# Fitting a minibinder to a TIGR02453 family protein

Exposed aromatic rings set among charged side chains pose a double problem: a binder has to cover nonpolar surface while leaving nearby charges with water or a partner. Such was the site on this target, a TIGR02453 family protein from Bacillota.

Target sequence: MFQGFTPEAVEFLWGIKFNNNREWFLPRKEQFLALVDRPMRELGSEIFDAIAVEYPKQSLKLHVCRIYRDARRLFGRGPYKDHLWFTIERPHERFEGVPALYFELAPNYFSYGCGYWDASPATMAKLRRRIETDPKRLEKLVRKLNKSRFTLSGEQFKRPKGDVGKLLNPWYNAKNIAVGYDDNPEGVLFTPELKDEVLAGFRELMPLYLYLDSLAGDPEPNKE

Starting minibinder, 93 residues: DSLAAVVKIVSSDEFREDLRQLRRYRARHGEGLPIGSSTRRLFVELFMENRFEAAEDEGATAERLLELAAEFQREAERAFDRYFDLIERELRR

Modelled complex:
Amino acid sequence: MFQGFTPEAVEFLWGIKFNNNREWFLPRKEQFLALVDRPMRELGSEIFDAIAVEYPKQSLKLHVCRIYRDARRLFGRGPYKDHLWFTIERPHERFEGVPALYFELAPNYFSYGCGYWDASPATMAKLRRRIETDPKRLEKLVRKLNKSRFTLSGEQFKRPKGDVGKLLNPWYNAKNIAVGYDDNPEGVLFTPELKDEVLAGFRELMPLYLYLDSLAGDPEPNKE
Amino acid sequence: DSLAAVVKIVSSDEFREDLRQLRRYRARHGEGLPIGSSTRRLFVELFMENRFEAAEDEGATAERLLELAAEFQREAERAFDRYFDLIERELRR
Repeated sequence: MFQGFTPEAVEFLWGIKFNNNREWFLPRKEQFLALVDRPMRELGSEIFDAIAVEYPKQSLKLHVCRIYRDARRLFGRGPYKDHLWFTIERPHERFEGVPALYFELAPNYFSYGCGYWDASPATMAKLRRRIETDPKRLEKLVRKLNKSRFTLSGEQFKRPKGDVGKLLNPWYNAKNIAVGYDDNPEGVLFTPELKDEVLAGFRELMPLYLYLDSLAGDPEPNKE
Repeated sequence: DSLAAVVKIVSSDEFREDLRQLRRYRARHGEGLPIGSSTRRLFVELFMENRFEAAEDEGATAERLLELAAEFQREAERAFDRYFDLIERELRR
């Protein structure tokens, strides 16, 4: 049963960041499992169990990341992730971009939200087409989100793709779609109430998740 | 320009905060004040992130960034070595 992360978990992630090598990590692997991995899996599974019951037709799956970095993405940083996460999303093939609900713990922040890690150009073209043909569905979602703690993040095209009004322009002209809430790695992070906070956040974000996931069923637009 | 990138990094709130955390970590664990290798690693990571951001602003794809990663890392290491005294001076402010 999830009881909260600990200040020692946050300190362990700083340890990985500053000592990202096998000599430091391997003797401390059991500490990683106890301080970070086990609480992450408990939090993820307890939240997933609640969400999956509420959305049985979505066939959701929980994914908890591994500590090892992808060899293709080391970029000189060492073999271990210094921030860890779980996602809740439907099963998909590796190249199929799907939205996810996520929770992330880093040494200097924690975050949770919903969106794409890196939406394909095809997915973003489907979103723009849907905004053009049926803007009211997204408008309703965005008005609620703008009153929430979640904020749209990510890069915009330097040359806007179009003008669909003040409310939806940030979504229409985005390179990727993700909304999230970030906070310092303290306070509620160290309590069992973190589960309730993140679960309430995911419930609030489920309408957006369903909206984005439904894009997969849209026909691909003509090449632009 | 390498010098402009160095100044931007060592003046950033991100670099200064990460360095404060490194000092606290090492003091708590009996390792003393930050040493060159840890400071160098922090600098190189942030320098490379800056170079990736600039390349993305100019339109580089993820595939292109992977091709450039080794070059950016070498550039970052040369910048650290060349501007070590500037980096050290800014760390003590």

The binder's helix 2 lay against the target's Glu11, Trp14 and Phe18, while helices 3 and 4 met a target loop bearing Arg72, Phe75 and Arg77. All structures and changes in binding described here were computed, not measured.

## Step 1: H29S and R41S

The predicted verdict on H29S with R41S was worsened binding. The binder's His29 had hydrogen-bonded to target Glu11, while its Arg41 only grazed target Lys17, Asn20 and Gly78. The variant could not be placed reliably. Serine may have been too short to reach Glu11, though neither swap was tested alone.

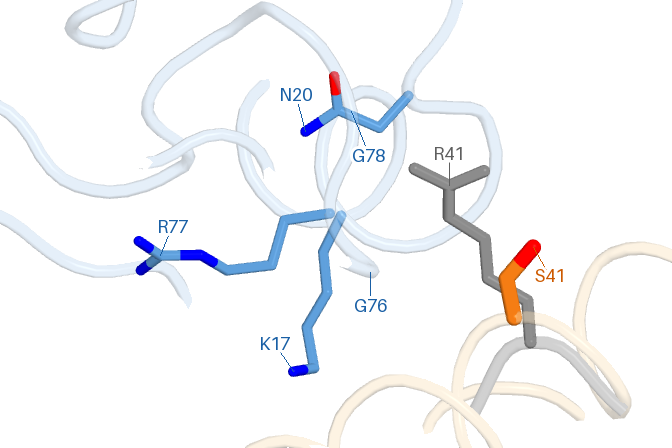
R41S, with the old side chain gray, the new one orange, and target residues including Lys17, Asn20 and Gly78 blue. Each close-up shows one of several predicted models, with close polar atoms joined by dashes; the description keeps to bonds found in a majority of the models.

## Step 2: Q21N

After Q21N, the binder was predicted to hold on about as tightly as the starting design. The shorter amide in helix 2 still rested against target Trp14 and Phe18. Elsewhere, binder Tyr25 gained a hydrogen bond to target Asn19, perhaps offset by binder Glu53 nearing the like charge of target Glu155. The swap was not kept.

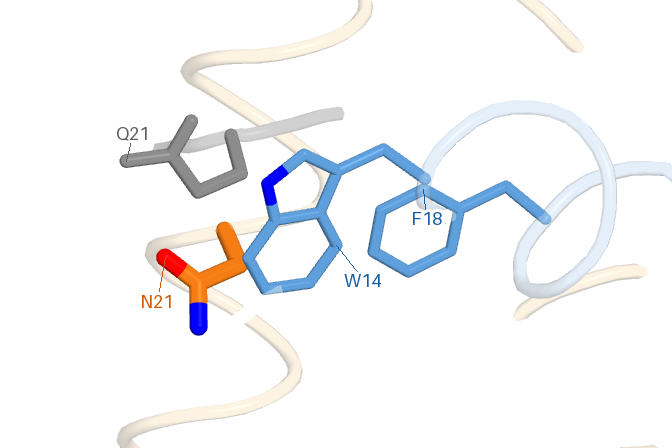
Q21N beside target Trp14 and Phe18.

## Step 3: Q21F and Q73S

Modelling Q21F with Q73S gave greatly impaired binding and no dependable complex. Binder Gln21 had lain against target Trp14 and Phe18, where a rigid ring may have been too bulky. Binder Gln73 had only brushed target Gly76, but its replacement could also have contributed.

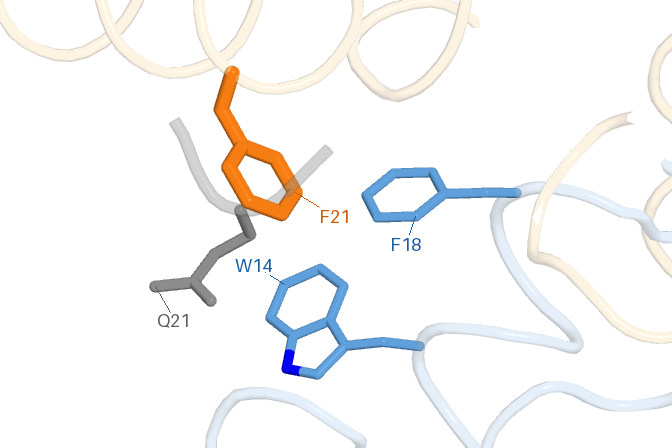
Q21F beside target Trp14 and Phe18.

## Step 4: Q73P

Under Q73P, the interface was expected to become far weaker, and its geometry was uncertain. Losing a glancing contact with target Gly76 hardly explained this. More likely, proline, which lacks a backbone amide hydrogen, disrupted helix 4.

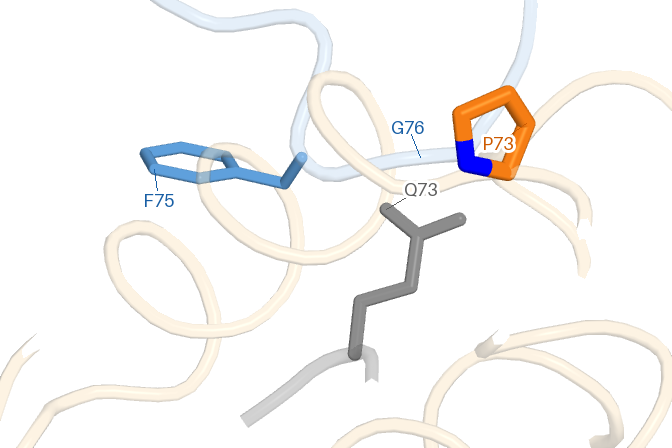
Q73P near target Phe75 and Gly76.

## Step 5: R26Y

For R26Y, the computed verdict was much worse binding, without a trustworthy placement. Binder Arg26, in helix 2, had made no consistent contact with the target, so the contacts left this loss unexplained.

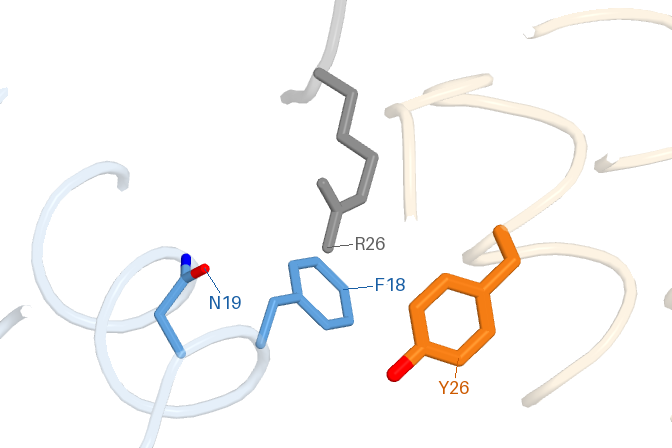
R26Y near target Phe18 and Asn19.

## Step 6: Y25R and L66R

After Y25R and L66R, the modelled hold was far looser, with no clear arrangement of the partners. Binder Tyr25 had covered target Glu11, Gly15 and Phe18, and binder Leu66 had met target Arg72 and Phe75. Removing a ring from helix 2 and bringing positive charge toward Arg72 were both plausible costs.

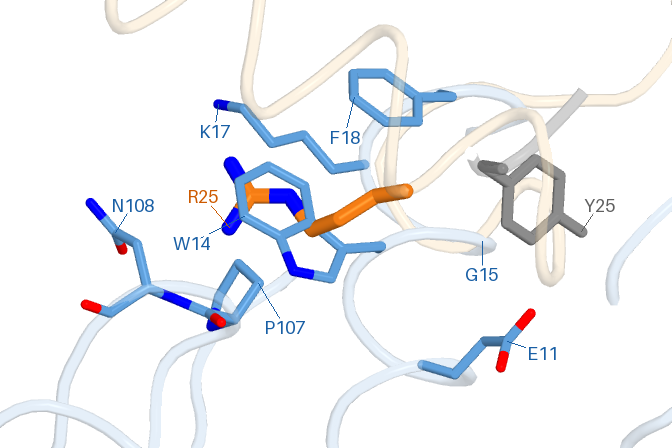
Y25R among target residues including Glu11, Trp14, Gly15 and Phe18.

## Step 7: R28P and F52R

The prediction for R28P with F52R was severely impaired binding, with the binder's position unresolved. Binder Arg28 had formed a salt bridge with target Glu11, and binder Phe52 had leaned on target Phe75. Proline could have distorted helix 2 besides removing that charge pair, while arginine may have suited the nonpolar contact poorly.

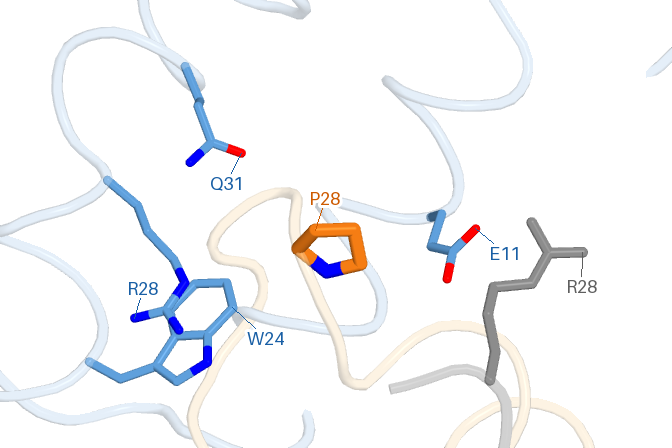
R28P in the binder, near target residues including Glu11, Trp24 and Gln31.

## Step 8: F52I

Under F52I, the interface was predicted to become stronger. Both the old ring and the new branched side chain, in helix 3, sat against target Phe75. With the partner unchanged, a better fit of shape was a reasonable inference. This variant replaced the starting design as the best design so far.

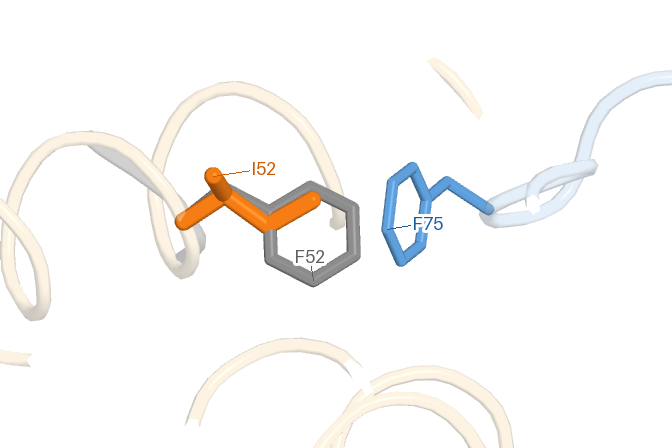
F52I beside target Phe75.

## Step 9: Y25F and R28T

The modelled verdict on Y25F with R28T was much poorer binding, with no reliable structure for the complex. Binder Tyr25 had covered target Glu11, Trp14, Gly15 and Phe18, and binder Arg28 had paired with Glu11. A ring remained at position 25, so the missing hydroxyl, the missing salt bridge or both may have mattered.

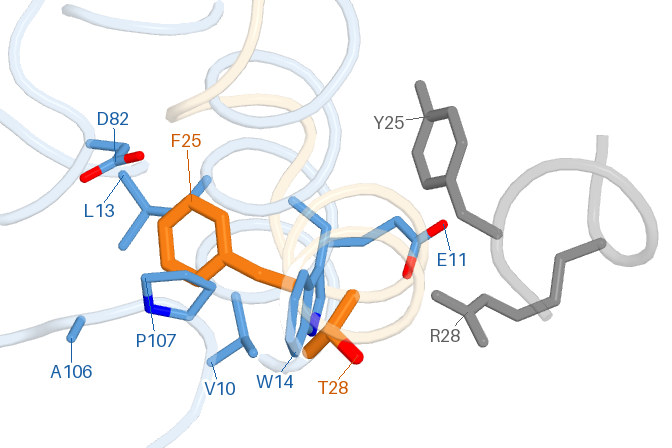
Y25F and R28T near target residues including Glu11 and Trp14.

## Step 10: L22I and A69G

After L22I and A69G, the binder was expected to hold on far more loosely than the best design so far, and its orientation was in doubt. Binder Leu22 had touched target Phe18, and binder Ala69 target Phe75. Both replacements favor helices less, so altered packing or less stable helices could have been responsible.

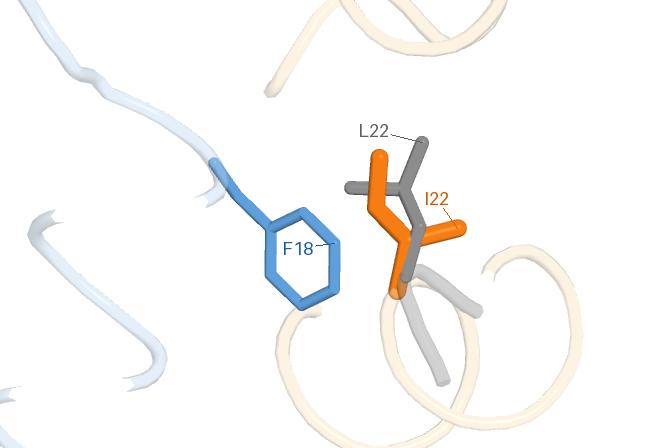
L22I beside target Phe18.

## Step 11: Q21N and S38V

Modelling Q21N with S38V gave improved binding. Binder Asn21 preserved the contacts with target Trp14 and Phe18. In helix 3, binder Ser38 had hydrogen-bonded to the backbone of target Phe18, whereas valine laid nonpolar surface against that residue. Binder His29 also gained packing against target Glu11.

Since Q21N alone had changed little, valine was the likelier contributor, although that comparison predated F52I. Both swaps were carried forward.

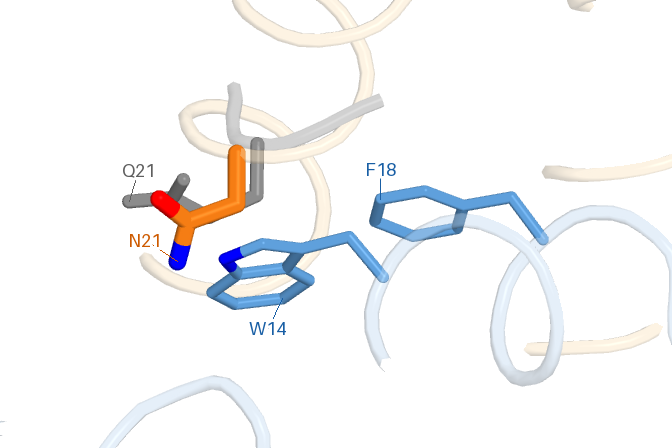
Q21N with target Trp14 and Phe18.

## Step 12: M48I and A69G

Under M48I and A69G, the computed interface became weaker. Binder Ile48 met target Phe75 as methionine had, but binder Gly69 scarcely reached the ring. Losing alanine's methyl group may have left a gap, though M48I could have shared the cost. A contact gained between binder Leu66 and target Arg72 did not rescue the pair.

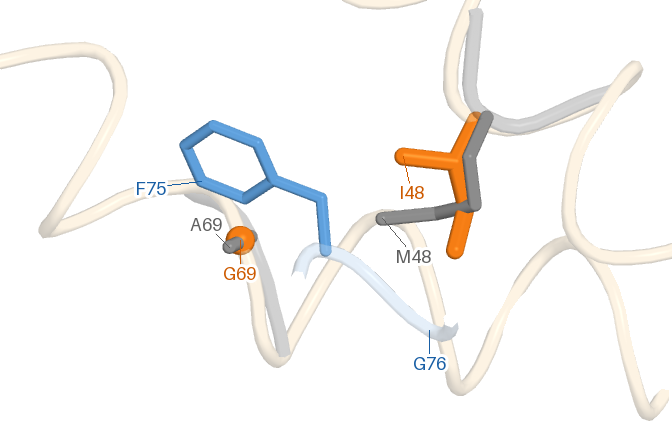
M48I and A69G near target Phe75 and Gly76.

## Step 13: Y25S and V44L

For Y25S with V44L, the predicted verdict was sharply worsened binding, with no settled placement. Binder Tyr25 had spanned target Glu11, Trp14, Gly15 and Phe18 and hydrogen-bonded to Asn19, a reach that serine probably could not match. Binder Val44 had lacked a regular target partner, but leucine might have disturbed the fold.

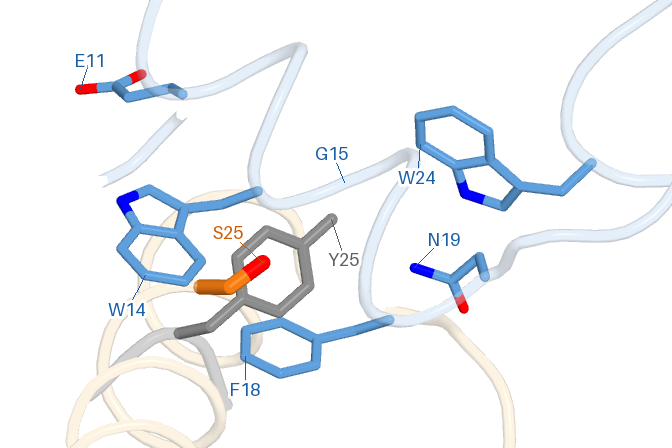
Y25S among target residues including Glu11, Trp14, Phe18 and Asn19.

## Step 14: A62G and L66I

After A62G and L66I, the binder was predicted to hold on more tightly. Its loop residue 62 only skimmed target Arg73, before and after. In helix 4, binder Leu66 had rested on target Phe75, whereas isoleucine lay against target Arg72. A more flexible loop and a reshaped side chain may together have eased the fit. Both swaps joined the best design so far.

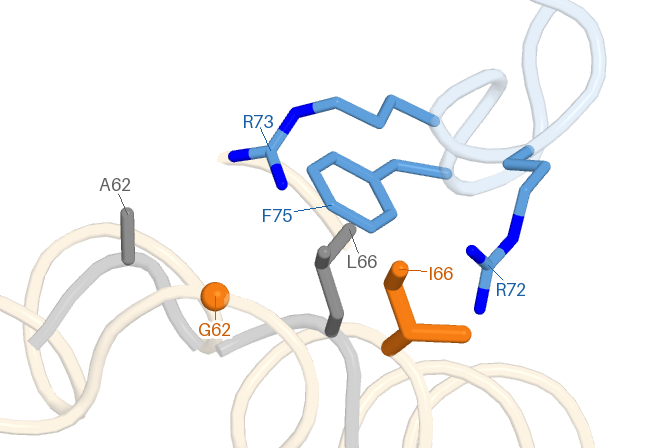
L66I and A62G near target Arg72, Arg73 and Phe75.

## Step 15: Y25G

The calculation for Y25G gave greatly impaired binding and no credible arrangement. Glycine removed the side chain that had covered target Glu11, Trp14, Gly15 and Phe18 and bonded to Asn19. This single swap isolated the importance of binder position 25, although glycine may also have loosened helix 2.

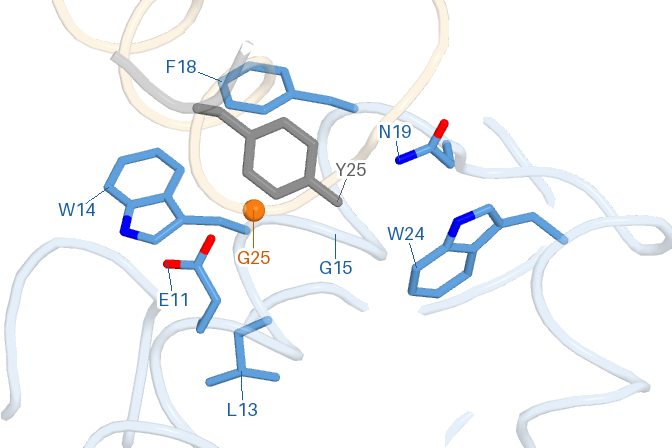
Y25G among target residues including Glu11, Trp14, Gly15 and Phe18.

## Step 16: I52F

Under I52F, the interface was expected to become far weaker. The restored binder phenylalanine still met target Phe75, so contacts alone did not explain the loss. The direction agreed with step 8, and the larger effect suggested that the intervening swaps had left less tolerance for a ring.

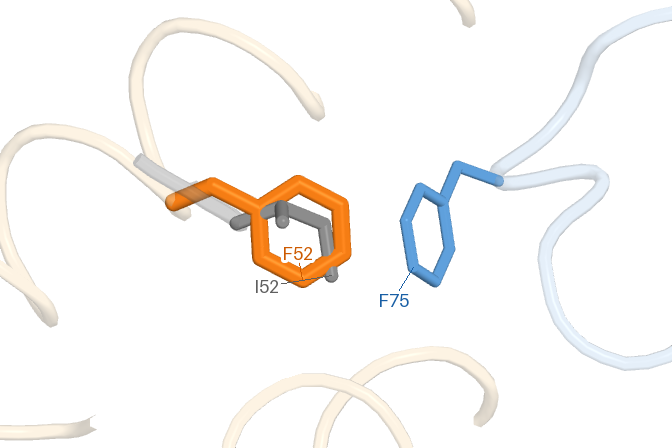
I52F beside target Phe75.

## Step 17: D18L

The computed verdict on D18L was roughly steady binding. Binder Asp18, in helix 2, had formed a salt bridge with target Lys17, while leucine packed against Lys17 and Trp14.

Elsewhere, the binder's Glu17 gained a hydrogen bond to target Asn108, its Arg24 a salt bridge with target Glu11, and its Leu65 contact with target Phe75. Its Tyr25 lost the bond to target Asn19, and its Arg28 lost packing against Glu11. Gains and losses apparently balanced, and the swap was not kept.

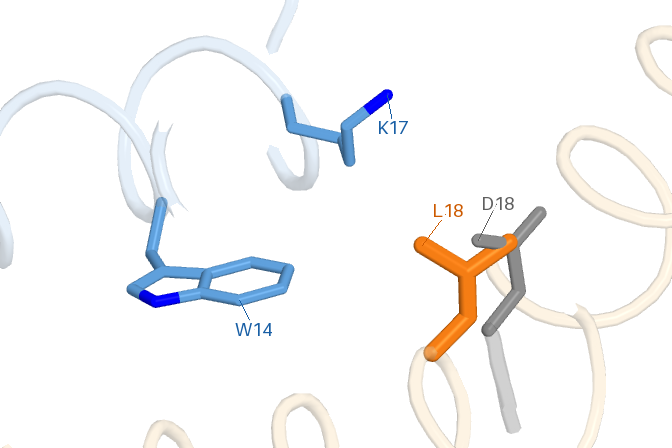
D18L beside target Trp14 and Lys17.

## The design with Q21N, S38V, F52I, A62G and L66I

The best design overall emerged from step 14. It was predicted to bind far better than the start, with a confidently modelled interface.

Final sequence: DSLAAVVKIVSSDEFREDLRNLRRYRARHGEGLPIGSVTRRLFVELFMENRIEAAEDEGATGERLIELAAEFQREAERAFDRYFDLIERELRR

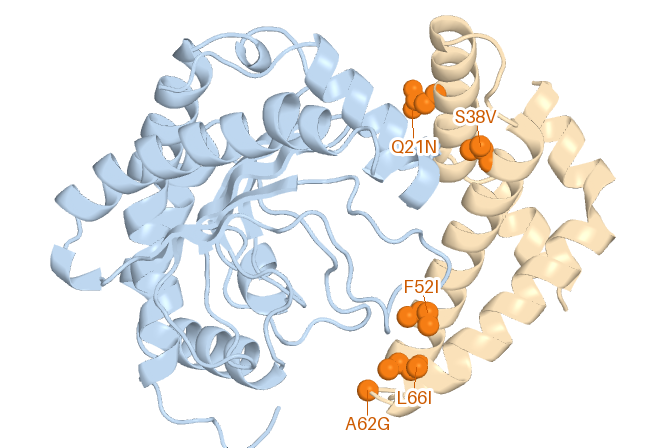
The whole final complex, with the target pale blue, the binder pale orange, and side chains that differ from the start as orange spheres.

## What this target wants from a binder

Along the target's helix, the predictions favored nonpolar cover edged with polar partners. Binder Tyr25 supplied a broad ring and a hydrogen bond to target Asn19. The binder's aliphatic Leu22, Val38 and Leu42 and its small amide Asn21 gathered around target Phe18. Its Arg28 and His29 engaged target Glu11, while its Asp18 made a replaceable salt bridge with target Lys17.

At the target's loop, the predictions favored aliphatic side chains around Phe75, supplied by binder Met48, Ile52 and Ala69, with isoleucine preferred to phenylalanine at 52. Target Arg72 received packing from binder Ile66 and an opposite charge from binder Glu63.

The predictions argued against stripping away binder Tyr25, putting proline in the contacting helices, or placing tyrosine at binder position 26. On the less direct evidence of paired swaps, they also disfavored removing the partners of target Glu11, or giving the binder a ring at 21, arginine at 52 or 66, or glycine at 69.